# Shaping a Minibinder for a DprA Winged Helix Domain

The target is a DprA winged helix domain-containing protein from Rhizobiaceae, possibly a single domain of it: MSRFEDIEAATLERLRALKAKPEVTINLIDMGMPLNAAGYSQEDILTVLLALEQEKIIALAPGNRLLILKDLPQ

The starting binder is a 92-residue miniprotein: NDEEIVNEAAEEVKKLIDTGDPKYVRTILKIVMSANRRISLKAAIKLLEELLKYVEKKLKEADEDDKELRSFLGQLDFMFGFILYLTKLEAQ

The predicted pose of the binder on its target:
């Protein structure tokens, strides 16, 4: 499993722990800070989030918020 | 020198922001992260605060009906805000 896939899996697991489902808005601090504390860099986390947005799973919004657009992949 | 690196990165990023083209979001991220590896935490905070001000100004100026531009600017606001928050935390 690649580093990107590890970070992606951790990010998705964090979003599930935050009860992410369509139309839910997630705060950056709640989502990203535990991942950074676990050792994932800012760039690693952002790269995953940008990929999830490209897939239309999330939308990144002003004010450090992200919106869940679709059910998370497993 | 940190000031020169900050000014060069800010200028380059602002040019890319001005394109309004979301294909540059990852390029912008790479420019900011590359600059941040070469400068102090204080200078990185200054860079990110300047870029956030610029994006928020552009959001105020953007037509509220221009969904594509507002989406692009929203991605940048999120990115710069995330980096700024973690950089400030590290600087404590």

The site is largely hydrophobic. Target helices supply Leu28, Ile29, Met33, Leu46, Leu49 and Leu50, along with the acidic Glu43 and Glu53, while a stretch of strand and loop from Leu60 to Leu66 completes the surface. The binder lays helix 4 across this site, presenting Phe78, Met79, Phe82, Tyr85 and Leu86. From binder helix 2, Lys30 and Arg37 form salt bridges with target Glu43.

All structures and binding effects described here are predicted by computation, not measured in a laboratory. Each design is made from, and compared with, the best one so far, called the parent sequence.

## The central face of helix 4

With p.Phe78Gln, the binder's predicted affinity decreases relative to the parent sequence. Binder Phe78 nestles among target Leu28, Leu46, Leu49, Leu60 and Leu66. Glutamine hydrogen-bonds to the backbone of target Ala61 and Asn64, but of those leucines it keeps only Leu60. The new polar bonds apparently cannot repay the lost hydrophobic burial, and phenylalanine stays.

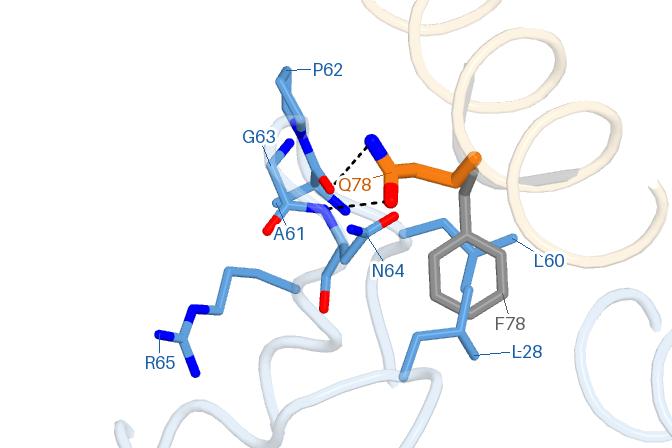
The p.Phe78Gln change, with the old side chain in gray, the new one in orange, and target residues including Leu28, Leu60, Ala61 and Asn64 in blue. Throughout, dashed lines are the polar contacts of just the one model drawn; the discussion ignores those that don't recur across predictions.

The binder with p.Gly81Asn and p.Leu86Phe is predicted to outbind the parent sequence. Binder residue 81 only grazes target Leu28 and Asn64 in either form. At binder position 86, the ring keeps leucine's contacts with target Asn36 and Gln42 and extends to Gly32 and Met33. That broader coverage may help, though neither change is tested alone. Both are carried forward.

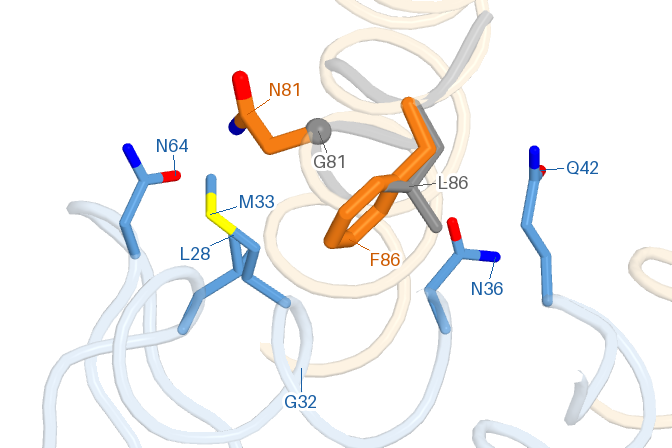
The p.Leu86Phe and p.Gly81Asn changes beside target Leu28, Gly32, Met33, Asn36, Gln42 and Asn64.

Combining p.Asn81Gly with p.Phe86Pro leaves the modelled grip about as tight as before. Binder Pro86 touches only target Gln42, but elsewhere binder Arg26 meets target Leu50, binder Leu59 meets target Pro62, and binder Asp77 hydrogen-bonds to the backbone of target Gly63. These gains may offset the lost ring, although proline usually strains a helix. The parent sequence retains Asn81 and Phe86.

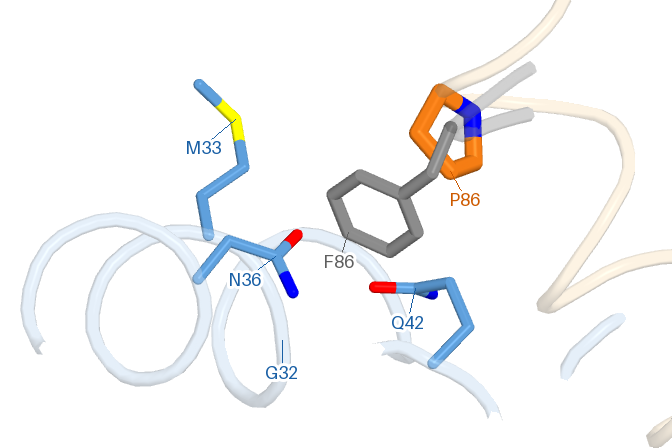
The p.Phe86Pro change near target Gly32, Met33, Asn36 and Gln42.

Following p.Leu29Thr and p.Phe78Glu, computed affinity falls sharply. No reliable bound arrangement emerges, so only the old contacts offer clues: binder Leu29 rests on target Glu43 and Leu46, and binder Phe78 sits among the target's leucines. Burying a carboxylate there is probably costly, and the smaller, more polar threonine may add to the loss. Neither change is kept.

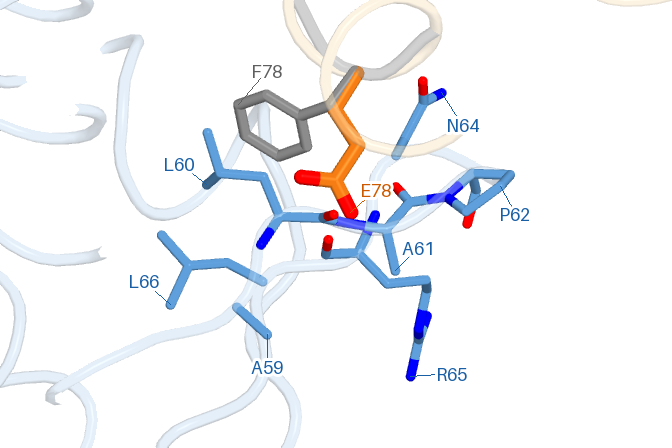
The p.Phe78Glu variant laid onto the earlier design's pose, near target Leu60, Pro62, Asn64, Arg65 and Leu66.

## Along helix 4, from target Glu53 to Met33

A design carrying p.Asp63Pro, p.Gln75Arg and p.Ala91Leu is expected to bind better than the parent sequence. Binder positions 63 and 91 make no lasting target contact before or after. At binder position 75, glutamine's hydrogen bond to target Glu53 becomes a salt bridge, and arginine's long side chain also lies against target Leu50 and Leu60. Charge pairing with added packing is a plausible explanation, but the other changes could contribute through the fold. All three enter the parent sequence.

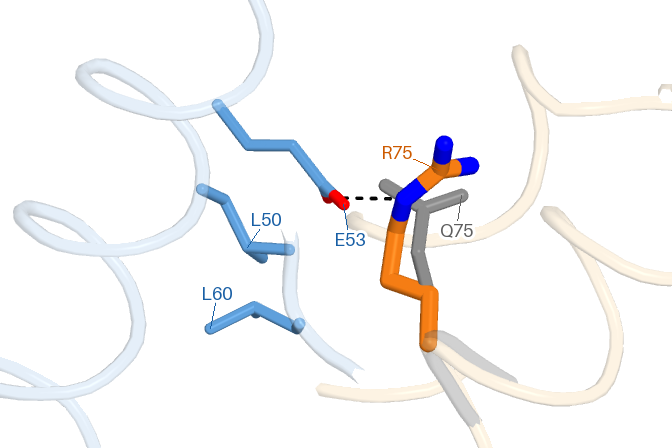
The p.Gln75Arg change with target Leu50, Glu53 and Leu60.

The p.Phe86His variant's predicted grip is far looser than before. Histidine still meets target Gly32, Asn36 and Gln42 but loses Met33. That loss is an incomplete explanation, since the design with proline also lacks the contact and holds its own. More likely, this partly covered position accepts nonpolar side chains more readily than an imidazole, which is costly to strip of water. Binder Phe86 remains.

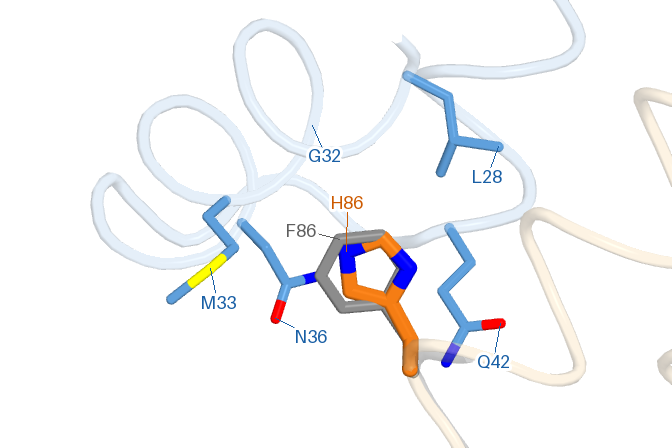
The p.Phe86His change facing target Gly32, Met33, Asn36 and Gln42.

## Around the target's strands and loop

Modelled affinity drops steeply after p.Leu59Lys and p.Phe78Trp. Binder Leu59 brushes target Pro62, whereas lysine finds no stable partner. Tryptophan still reaches the target's leucines and hydrogen-bonds to the backbone of target Arg65, yet binder Arg75, Asp77 and Tyr85 lose their packing against target Glu53, Pro62 and Met33, respectively. The larger ring may unseat helix 4, though its effect cannot be separated from the lysine's. Both changes are discarded.

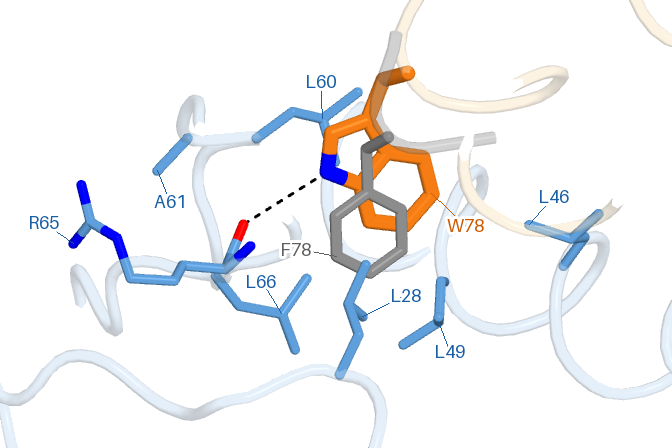
The p.Phe78Trp change among target Leu28, Leu46, Leu49, Leu60, Arg65 and Leu66.

The binder with p.Leu59Phe alone outbinds the parent sequence in the prediction. On binder helix 3, leucine's glancing touch on target Pro62 becomes firm packing. Aromatic faces pair well with proline rings, which probably explains the gain. Phe59 is adopted.

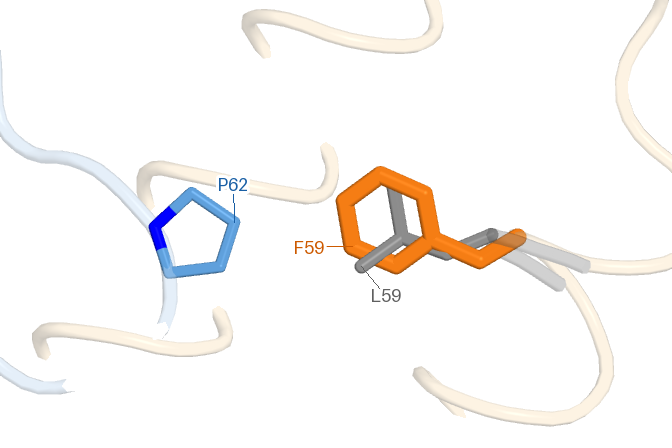
The p.Leu59Phe change next to target Pro62.

With p.Val13Ile and p.Asp77His, the computed hold on the target is much weaker. Binder residue 13 stays off the interface, both versions of binder residue 77 lie against target Pro62, and binder Phe78 even gains contact with target Leu46. The contacts do not explain the loss, and the pair is dropped.

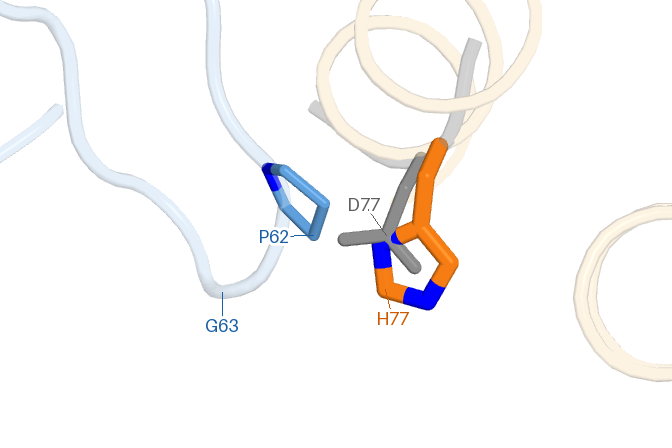
The p.Asp77His change beside target Pro62 and Gly63.

## The binder's amino terminus and the surface near target Leu50

Predicted affinity is essentially maintained following p.Asn1Ser and p.Asn7Asp. Neither binder position engages the target in either form. A hydrogen bond appears between binder Arg26 and target Gln54 without evident benefit, and the parent sequence stands.

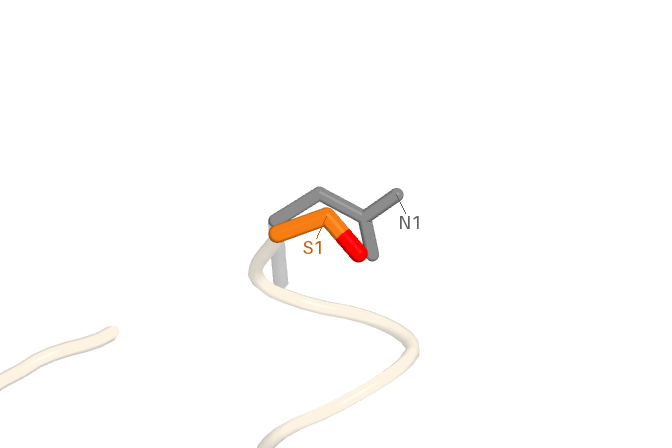
The p.Asn1Ser change, with no target residue close enough to draw.

The design with p.Arg75Glu and p.Asn81Leu is predicted to underperform the parent sequence by a wide margin. Binder Glu75 puts a negative charge beside target Glu53, giving up the salt bridge and the contacts with target Leu50 and Leu60. Binder Leu81 settles against target Gly63 and Asn64, but repulsion plausibly outweighs any benefit. Neither change is retained.

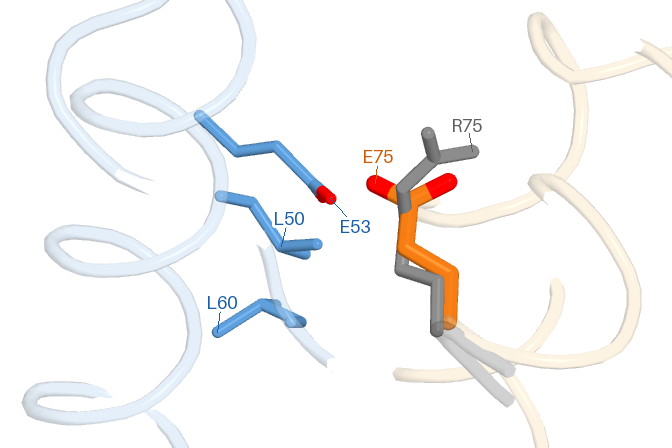
The p.Arg75Glu change opposite target Leu50, Glu53 and Leu60.

The variant bearing p.Met79Leu and p.Tyr85Val has a looser modelled grip. Binder Leu79 keeps target Leu46 and adds Leu50, while the short binder Val85 keeps target Ile29 but no longer reaches Met33. Binder Leu29, Phe59 and Arg75 also lose contacts, suggesting a poorer overall fit that either change could cause. Met79 and Tyr85 stay in the binder.

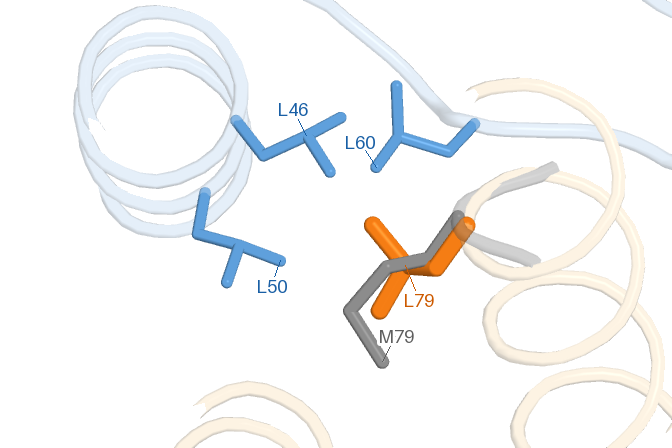
The p.Met79Leu change near target Leu46, Leu50 and Leu60.

After p.Arg26Glu and p.Asn81Phe, expected affinity decreases greatly. Binder Phe81 presses on target Leu28 and Asn64, which asparagine only skims. However, binder Glu26 scarcely reaches target Leu50, where arginine had rested, and binder Arg75 loses that leucine too. Weaker packing and added negative charge near an acidic target helix may be responsible, as may the bulk at position 81. The parent sequence is unchanged.

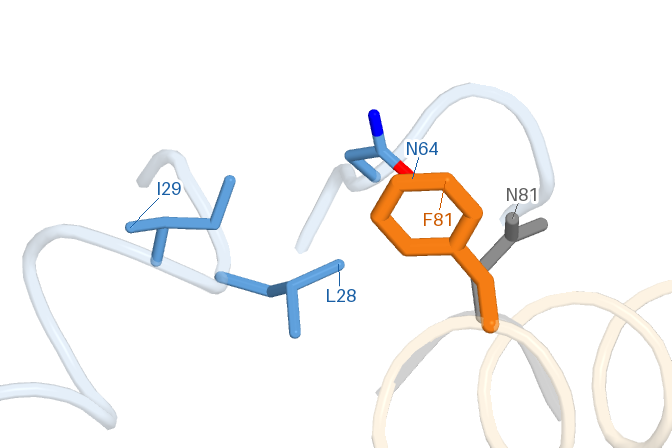
The p.Asn81Phe change with target Leu28, Ile29 and Asn64.

## The scaffold behind the interface

The binder with p.Glu56Asp falls short of the parent sequence in predicted binding. Neither side chain has a persistent target contact, so the interface offers no explanation. Aspartate favors helices less than glutamate does and might destabilize binder helix 3. Glutamate is kept.

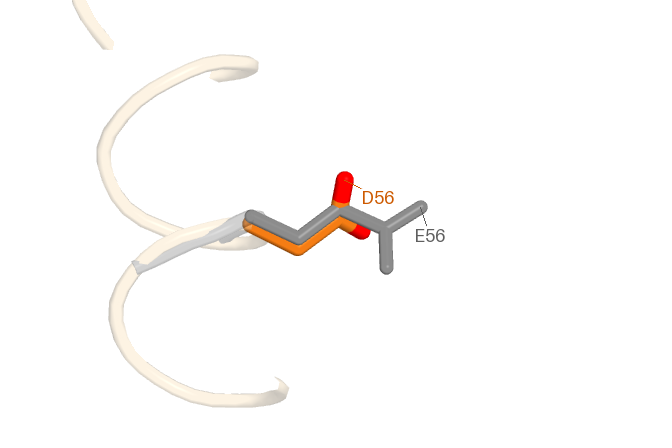
The p.Glu56Asp change, with no target residue near enough to show.

Together, p.Asn7Asp and p.Leu48Val give a tighter computed grip. Both binder positions stay off the interface, but binder Thr87 gains a hydrogen bond to target Gln42, perhaps through a small shift of the helices. The earlier neutral design containing Asp7 hints that Val48 matters, without isolating it. Both changes are carried forward.

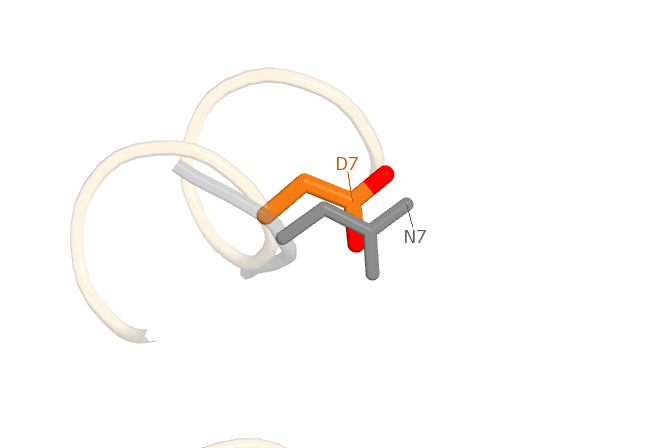
The p.Asn7Asp change, with no target residue within drawing range.

## Binder helices 2 and 4 over target Leu46

With p.Arg26Met, p.Met33Arg and p.Phe82Tyr, predicted affinity declines severely. The variant cannot be placed on the target with confidence. In the parent sequence, binder Arg26 touches target Leu50, binder Met33 touches target Gln42 and Glu43, and binder Phe82 fits among target Leu28, Gln42, Ile45 and Leu46. A hydroxyl may be unwelcome in that mostly nonpolar space, but no single change can be blamed. All three are set aside.

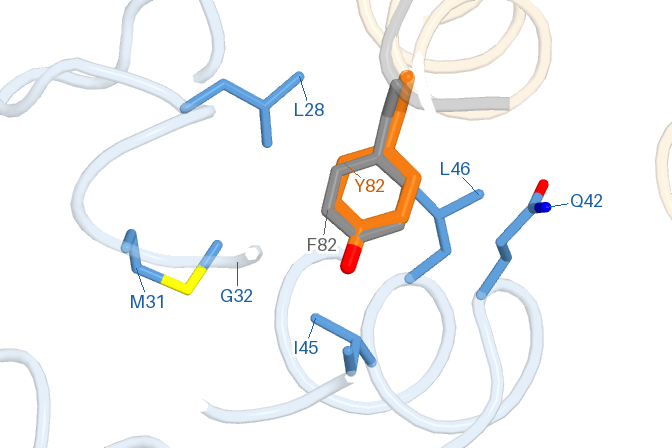
The p.Phe82Tyr change with target Leu28, Gly32, Gln42, Ile45 and Leu46.

The binder with p.Val25Ile, p.Phe78Tyr and p.Met79Tyr is modelled to bind far more weakly than the parent sequence. Binder Ile25 retains little of valine's contact with target Leu50. Binder Tyr78 hydrogen-bonds to the backbone of target Arg65 but leaves Leu49 and Leu66. Binder Tyr79 spreads from target Leu46 to Leu50 and Leu60 and hydrogen-bonds to Glu53. Meanwhile binder Leu29, Phe59 and Arg75 lose contacts, suggesting that the added bulk disturbs the surrounding fit. None of the changes is kept.

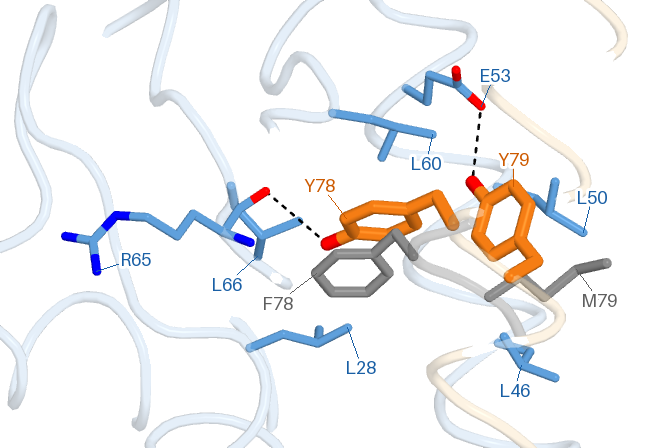
The p.Phe78Tyr and p.Met79Tyr changes among target Leu28, Leu46, Leu50, Glu53, Leu60, Arg65 and Leu66.

## The whole interface

The best design combines p.Asn7Asp, p.Leu48Val, p.Leu59Phe, p.Asp63Pro, p.Gln75Arg, p.Gly81Asn, p.Leu86Phe and p.Ala91Leu. Its interface is modelled with confidence, and its predicted binding is far better than that of the starting binder.

Its sequence is: NDEEIVDEAAEEVKKLIDTGDPKYVRTILKIVMSANRRISLKAAIKLVEELLKYVEKKFKEAPEDDKELRSFLGRLDFMFNFILYFTKLELQ

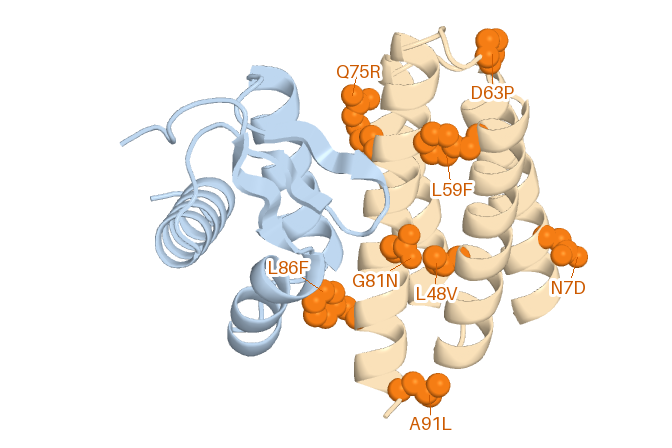
The final complex, with the target in pale blue, the binder in pale orange, and side chains that differ from the start as orange spheres.

The predictions favor a hydrophobic face on binder helix 4, with Phe78 among the target's leucines, Met79 and Phe82 against target Leu46, Tyr85 over target Ile29 and Met33, and a nonpolar residue such as phenylalanine at position 86. Around this face, the favored binder pairs Arg75 with target Glu53, keeps Arg37 opposite target Glu43, and sets aromatic Phe59 against target Pro62. Support is most direct for binder positions 59, 78 and 86, where single changes are tested.

The predictions disfavor glutamine at binder position 78 and histidine at 86. Less directly, they argue against acidic residues at positions 26, 75 and 78, and against bulkier or hydroxyl-bearing rings at 78, 79 and 82. Scaffold positions deserve care even without target contacts, and a new hydrogen bond appears to be a poor trade when it costs hydrophobic packing.